Nanobody mutants against a DUF2325 domain

The target is a DUF2325 domain-containing protein from Myxococcota.

Target sequence: MRVGIVGGLDRSEQSYQRAVRAMGHELEHHTGYMRGHASLELERLVDRSDLVVIVTEVNSHGAVQTTRRLLRERSRPAVLVRKLGLSRLVALVEDHASALAAAPGR

Starting nanobody, numbered sequentially along the chain: QVQLQESGGGLVQPGGSLRLSCAASGFTISSHNMSWVRQAPEKGLEWVSTIVKLFGVKYYKDSVKGRFTVSRDNAKNTLYLQMNSLKPEDAAQYYCARVRPGKRASGRGGFDLRGQGTQVTVSS

Modelled complex:
Amino acid sequence: MRVGIVGGLDRSEQSYQRAVRAMGHELEHHTGYMRGHASLELERLVDRSDLVVIVTEVNSHGAVQTTRRLLRERSRPAVLVRKLGLSRLVALVEDHASALAAAPGR
Amino acid sequence: QVQLQESGGGLVQPGGSLRLSCAASGFTISSHNMSWVRQAPEKGLEWVSTIVKLFGVKYYKDSVKGRFTVSRDNAKNTLYLQMNSLKPEDAAQYYCARVRPGKRASGRGGFDLRGQGTQVTVSS
């Protein structure tokens, strides 16, 4: 499973990566900083990810809105959390990995 | 006693609607990932929908997206499947199931509890 994180602190990325890879999954992080190419970067992240988590406490309104639009256009759920600590990330990954494993050949 | 009991199946015409219920006893449904699966003679056991424990995130098989809605009522300890725009290919025995908890490594899927099922028949 590939996890996309939009927002949150830059310095959290290494600990997120370590935890998710230790579980046998992959993680991609986008800071939520919006620049001229940010919409394309977010689109690629959404398309590569099985689970997208939007962290709202440290983010931009533009990134939150763009990511939600991209997910809605793809009929995919958006997971919004105010803060994303390591234990919550682990719980989200475990729950979604279990859900996907229950749906073989989906 | 830990168990699941489905109800609400029946006979409907194509385009009709049904609401399936799954009453849980002996455990709290909001503490688990919960799924709907179905079995038709031609297709075997098929996953339909899952509601994830954390935040209630919902997943659907592509063929039922936009027509079916999974939900839970924590006060009643009950899982639901609202089925709209029913098609003949939706006819099956429907089961609710408790998803086996994941571990740190991926890969041990499946269910550790399932009900007896309820029959959905769609006929012209």

All structures and binding outcomes here are computed predictions, and none has been measured in an experiment.

1. The L54→W mutant's predicted affinity for the target decreases relative to the starting design, which remains the template, the best design so far. In the binder's CDR2, L54 rests on target A91 and L92 and hydrogen-bonds through its backbone to target D95. With tryptophan, no reliable pose emerges, perhaps because the indole is too bulky for this helical patch.

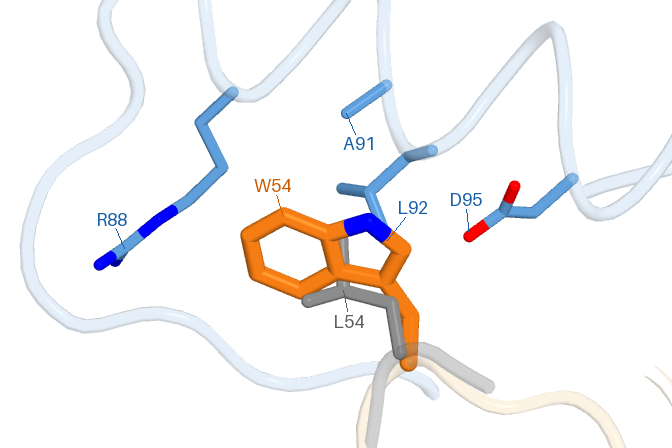
L54→W, with the old side chain in gray, the new one in orange, and target R88, A91, L92 and D95 in blue. Here and below, any dashes link polar atoms that lie close in one sampled model; only those that persist from model to model count as bonds in the text.

2. Against the template, the A105→P mutant loses on predicted affinity. Binder A105, in CDR3, only grazes target M23, yet the mutant cannot be placed with confidence. Proline restricts the backbone and lacks an amide hydrogen, so it may disturb the shape of the loop.

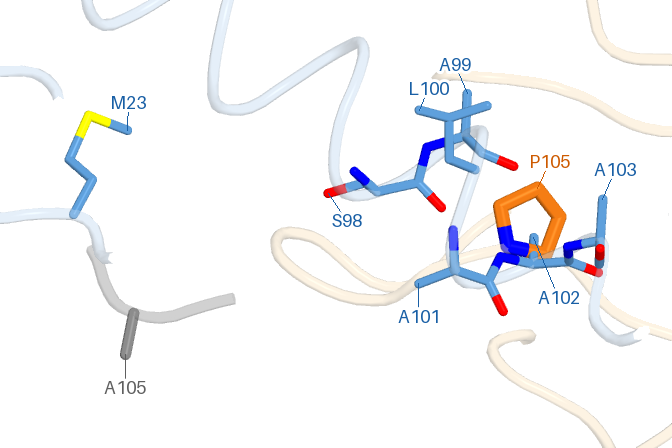
A105→P laid onto the template's pose, with target M23 and S98 through A103.

3. The binder bearing R100→L/R104→K is predicted to engage the target less tightly than the template does. Both CDR3 arginines make only glancing contacts, R100 with target S98 and R104 with target A22, M23 and G24. The mutant's pose is uncertain, and these light contacts neither explain the loss nor single out one mutation.

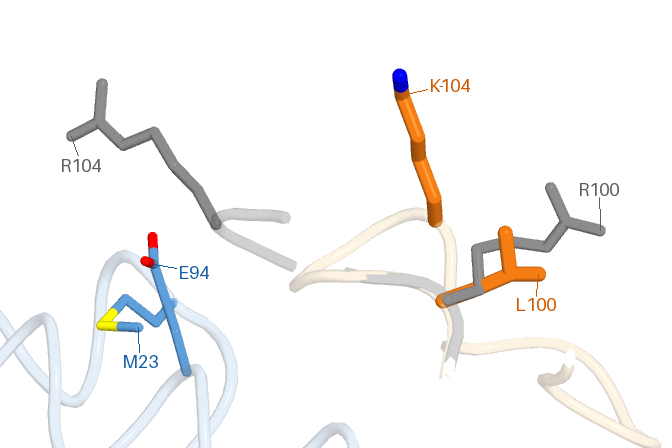
R100→L/R104→K superimposed on the template's pose, near target M23 and E94.

4. The R104→W/S106→Y mutant's computed affinity decreases. In the template's CDR3, R104 brushes target A22 through G24, while S106 has no lasting partner. Two large aromatic rings may be hard to accommodate at this edge of the interface, but no dependable pose is available to show it.

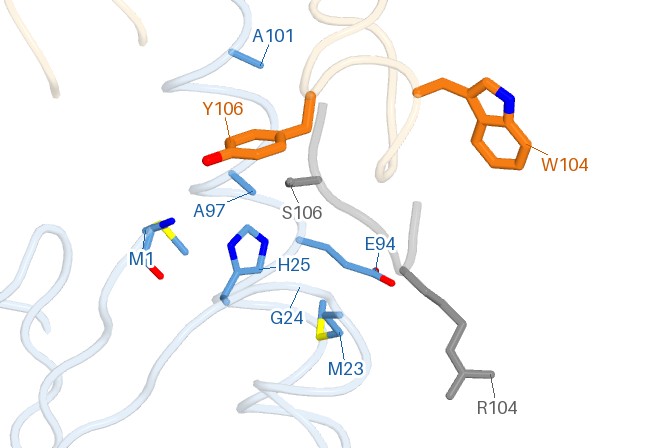
R104→W/S106→Y laid onto the template's pose, with target residues including M23, G24, H25 and E94.

5. The N33→S/S106→G mutant wins on predicted affinity and becomes the template. In CDR1, N33 hydrogen-bonds to the backbone of target D95, which serine hardly reaches. Binder position 106 has no steady contact before or after, but its neighbor A105 now settles against target G24. Glycine's flexibility may allow that adjustment, although the effects of the two mutations cannot be separated.

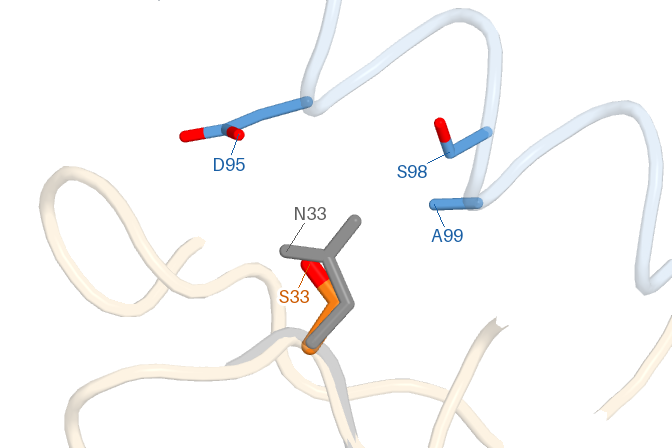
N33→S beside target D95, S98 and A99.

6. The binder bearing F111→I is expected to engage the target less tightly than the template does. The ring of F111, in CDR3, lies against target A102, and the mutant has no well-defined pose. A shorter, branched side chain probably covers the alanine's methyl group less well, even though it is also hydrophobic.

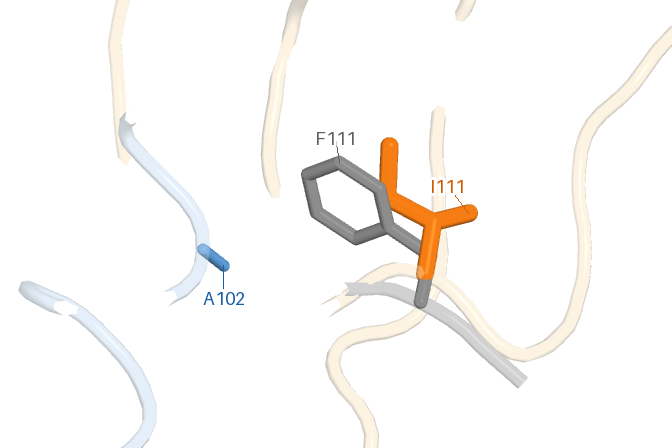
F111→I next to target A102.

7. The L54→H/A105→S mutant's predicted affinity decreases. In the template, L54 contacts target A91 and L92, while A105 sits against target G24 and H25 and shares a backbone-to-backbone hydrogen bond with target M23. Both mutations put polar groups where nonpolar side chains were packed, and either could account for the mutant's uncertain placement.

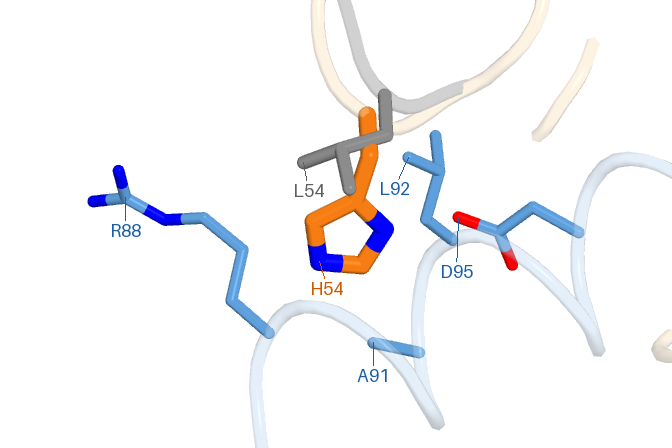
L54→H among target R88, A91, L92 and D95.

8. Against the template, the L54→F mutant loses on modelled affinity. Phenylalanine keeps leucine's contacts with target A91 and L92 and the backbone hydrogen bond to D95, and adds packing against target R88 and D95. The contacts therefore do not explain the loss. Taken with the tryptophan and histidine mutants, it suggests that an aliphatic side chain suits this site better than a ring.

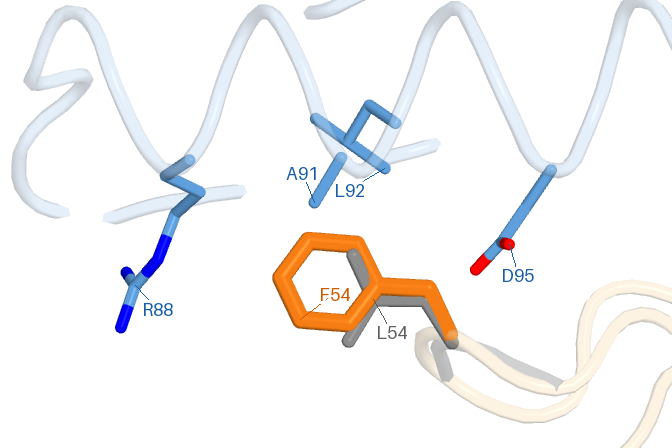
L54→F with target R88, A91, L92 and D95.

9. The binder bearing T50→Y/A105→H is predicted to engage the target far less tightly than the template does. T50, in CDR2, meets target A99, and binder A105 lies along target M23 through H25. Larger side chains could crowd either close approach, but the mutant has no trustworthy pose, and neither mutation can be blamed alone.

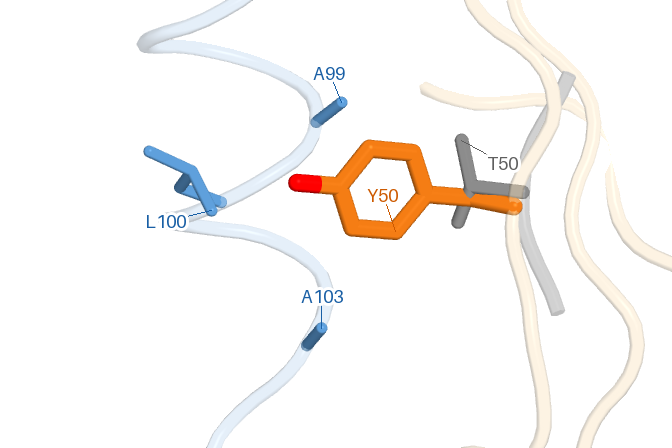
T50→Y near target A99, L100 and A103.

10. The K103→A/A105→R mutant's predicted affinity is roughly maintained, and the template stays unchanged. In CDR3, position 103 trades lysine's contact with target E94 for alanine's contacts with target A97 and S98. Arginine at 105 gives up the hold on target M23 through H25, and binder T50 leaves target A99. Gains may offset losses here, so the A105 contacts do not appear indispensable.

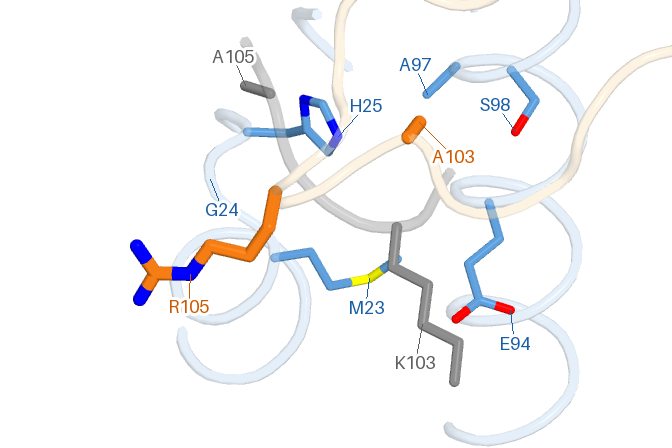
K103→A/A105→R with target M23, G24, H25, E94, A97 and S98.

11. The F55→D mutant wins on predicted affinity by a wide margin and becomes the template. In CDR2, F55 lies against target V81, R88 and L92, whereas aspartate hydrogen-bonds to target H96. The gain comes despite the loss of that packing and of the backbone bond from binder L54 to target D95. A carboxylate plausibly suits a site that offers a histidine as a partner and a positively charged arginine nearby.

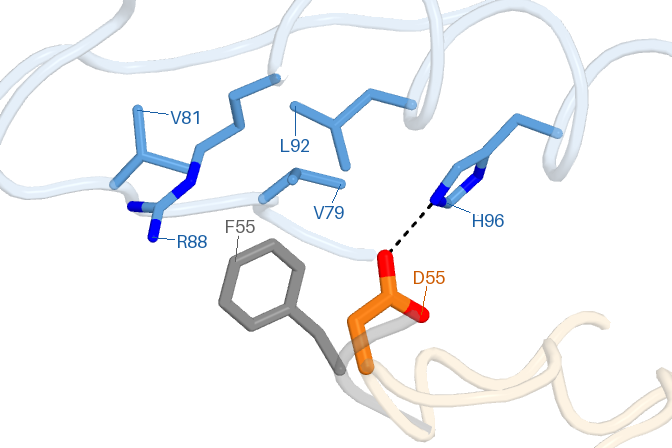
F55→D among target V79, V81, R88, L92 and H96.

12. The binder bearing Y59→R is computed to engage the target far less tightly than the template does. Y59, in CDR2, nestles against target P77, H96 and L100 and hydrogen-bonds to H96. Arginine keeps a hydrogen bond to H96 and the L100 contact but loses the other packing, which suggests that the aromatic ring matters. Binder L54 regains its backbone bond and binder D55 meets target L92, without making up the difference.

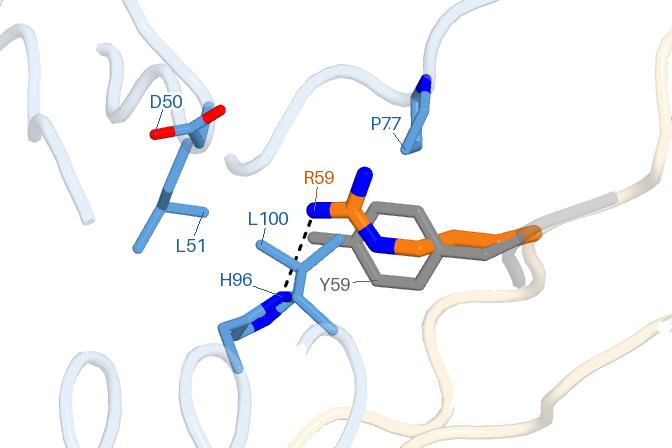
Y59→R with target D50, L51, P77, H96 and L100.

13. The K53→V/D55→K mutant's predicted affinity decreases sharply. In the template's CDR2, K53 forms a salt bridge with target D95, and D55 hydrogen-bonds to target H96. Valine cannot form the bridge, and lysine reverses the charge at 55. No convincing pose remains, probably because the charges no longer match, though each mutation's share is unknown.

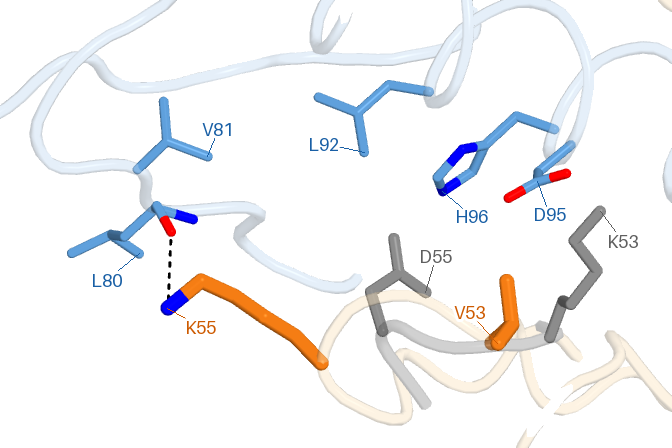
K53→V/D55→K with target L80, V81, L92, D95 and H96.

14. Against the template, the Y59→N/P101→I mutant loses heavily on predicted affinity, and its placement is unresolved. Asparagine lacks the ring that spans target P77, H96 and L100, so the result agrees with that of Y59→R. Binder P101 only skims target S98, but it may help shape CDR3, and its replacement could also contribute.

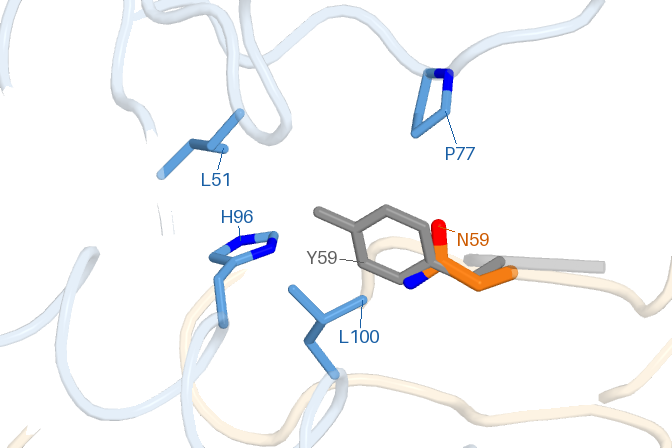
Y59→N near target L51, P77, H96 and L100.

15. The binder bearing D55→N is expected to engage the target less tightly than the template does. Asparagine is nearly the same size as aspartate and also hydrogen-bonds to target H96, but it is neutral. The comparison suggests that negative charge at binder position 55 contributes something beyond the mere presence of a hydrogen bond.

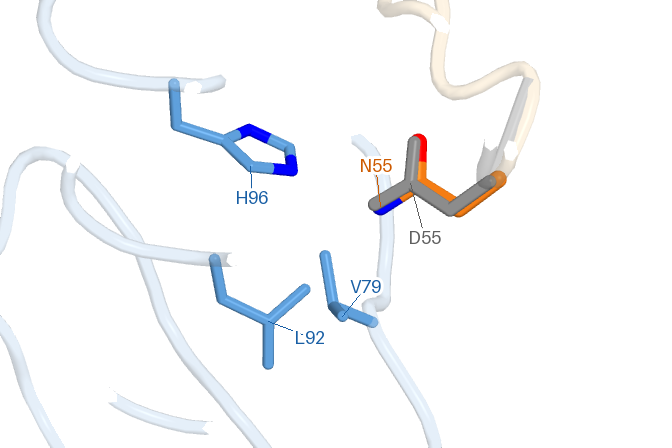
D55→N beside target V79, L92 and H96.

16. The V99→F mutant's modelled affinity decreases greatly. In CDR3, V99 touches target S98, and phenylalanine extends to target A99 and A102 as well. Binder W47 and Y59 also gain contacts. However, binder G102 loses its backbone hydrogen bond to target S98, and binder F111 parts from target A102. The new ring seems to displace interactions worth more than those it adds.

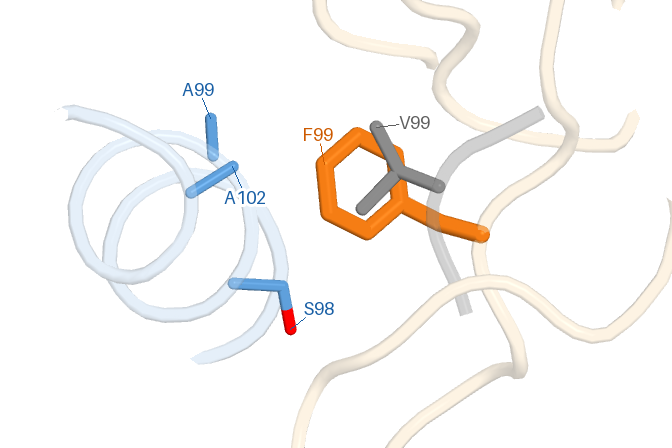
V99→F with target S98, A99 and A102.

17. The G102→I mutant wins on predicted affinity and becomes the template. Glycine at this CDR3 position offers only a backbone hydrogen bond to target S98. Isoleucine preserves that bond and lays its side chain against target A97 and S98, probably burying more of the helix surface.

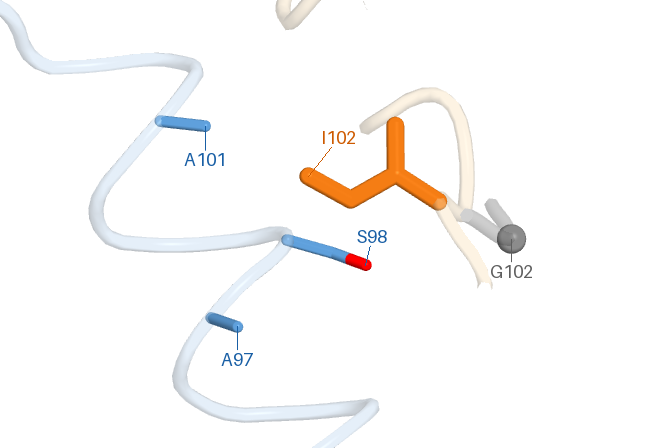
G102→I beside target A97, S98 and A101.

The best design of the series carries N33→S/F55→D/G102→I/S106→G. It is predicted to bind far more tightly than the starting nanobody, and its interface is modelled with confidence.

Final sequence: QVQLQESGGGLVQPGGSLRLSCAASGFTISSHSMSWVRQAPEKGLEWVSTIVKLDGVKYYKDSVKGRFTVSRDNAKNTLYLQMNSLKPEDAAQYYCARVRPIKRAGGRGGFDLRGQGTQVTVSS

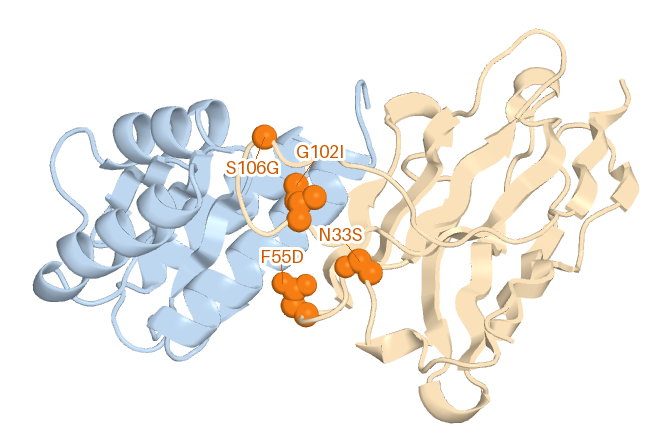
The whole final complex, with the target in pale blue, the binder in pale orange, and side chains that differ from the start as orange spheres.

The predictions favor a binder that follows the target helix from A91 to A102, with CDR2 supplying matched charges and close packing. They favor a positive K53 opposite target D95, an aliphatic L54 on target A91 and L92, a negative D55 at target H96, and an aromatic Y59 across target P77, H96 and L100. Binder W47, V52, V57 and K65 add contacts, but their preferences are untested.

In CDR3, the predictions favor a compact V99 on target S98, a hydrophobic I102 that keeps its backbone bond to that serine, and an aromatic F111 on target A102. Binder R104 and A105 reach target A22 through H25, although the evidence for their side chains is less direct.

The predictions disfavor rings at binder positions 54 and 99, loss of the rings at 59 and 111, loss of the negative charge at 55, and proline at 105. Bulk at 50 and loss of the charge at 53 are suspect, but appear only in double mutants. Added contact seems to help only when the side chain fits its site and leaves the neighboring interactions intact.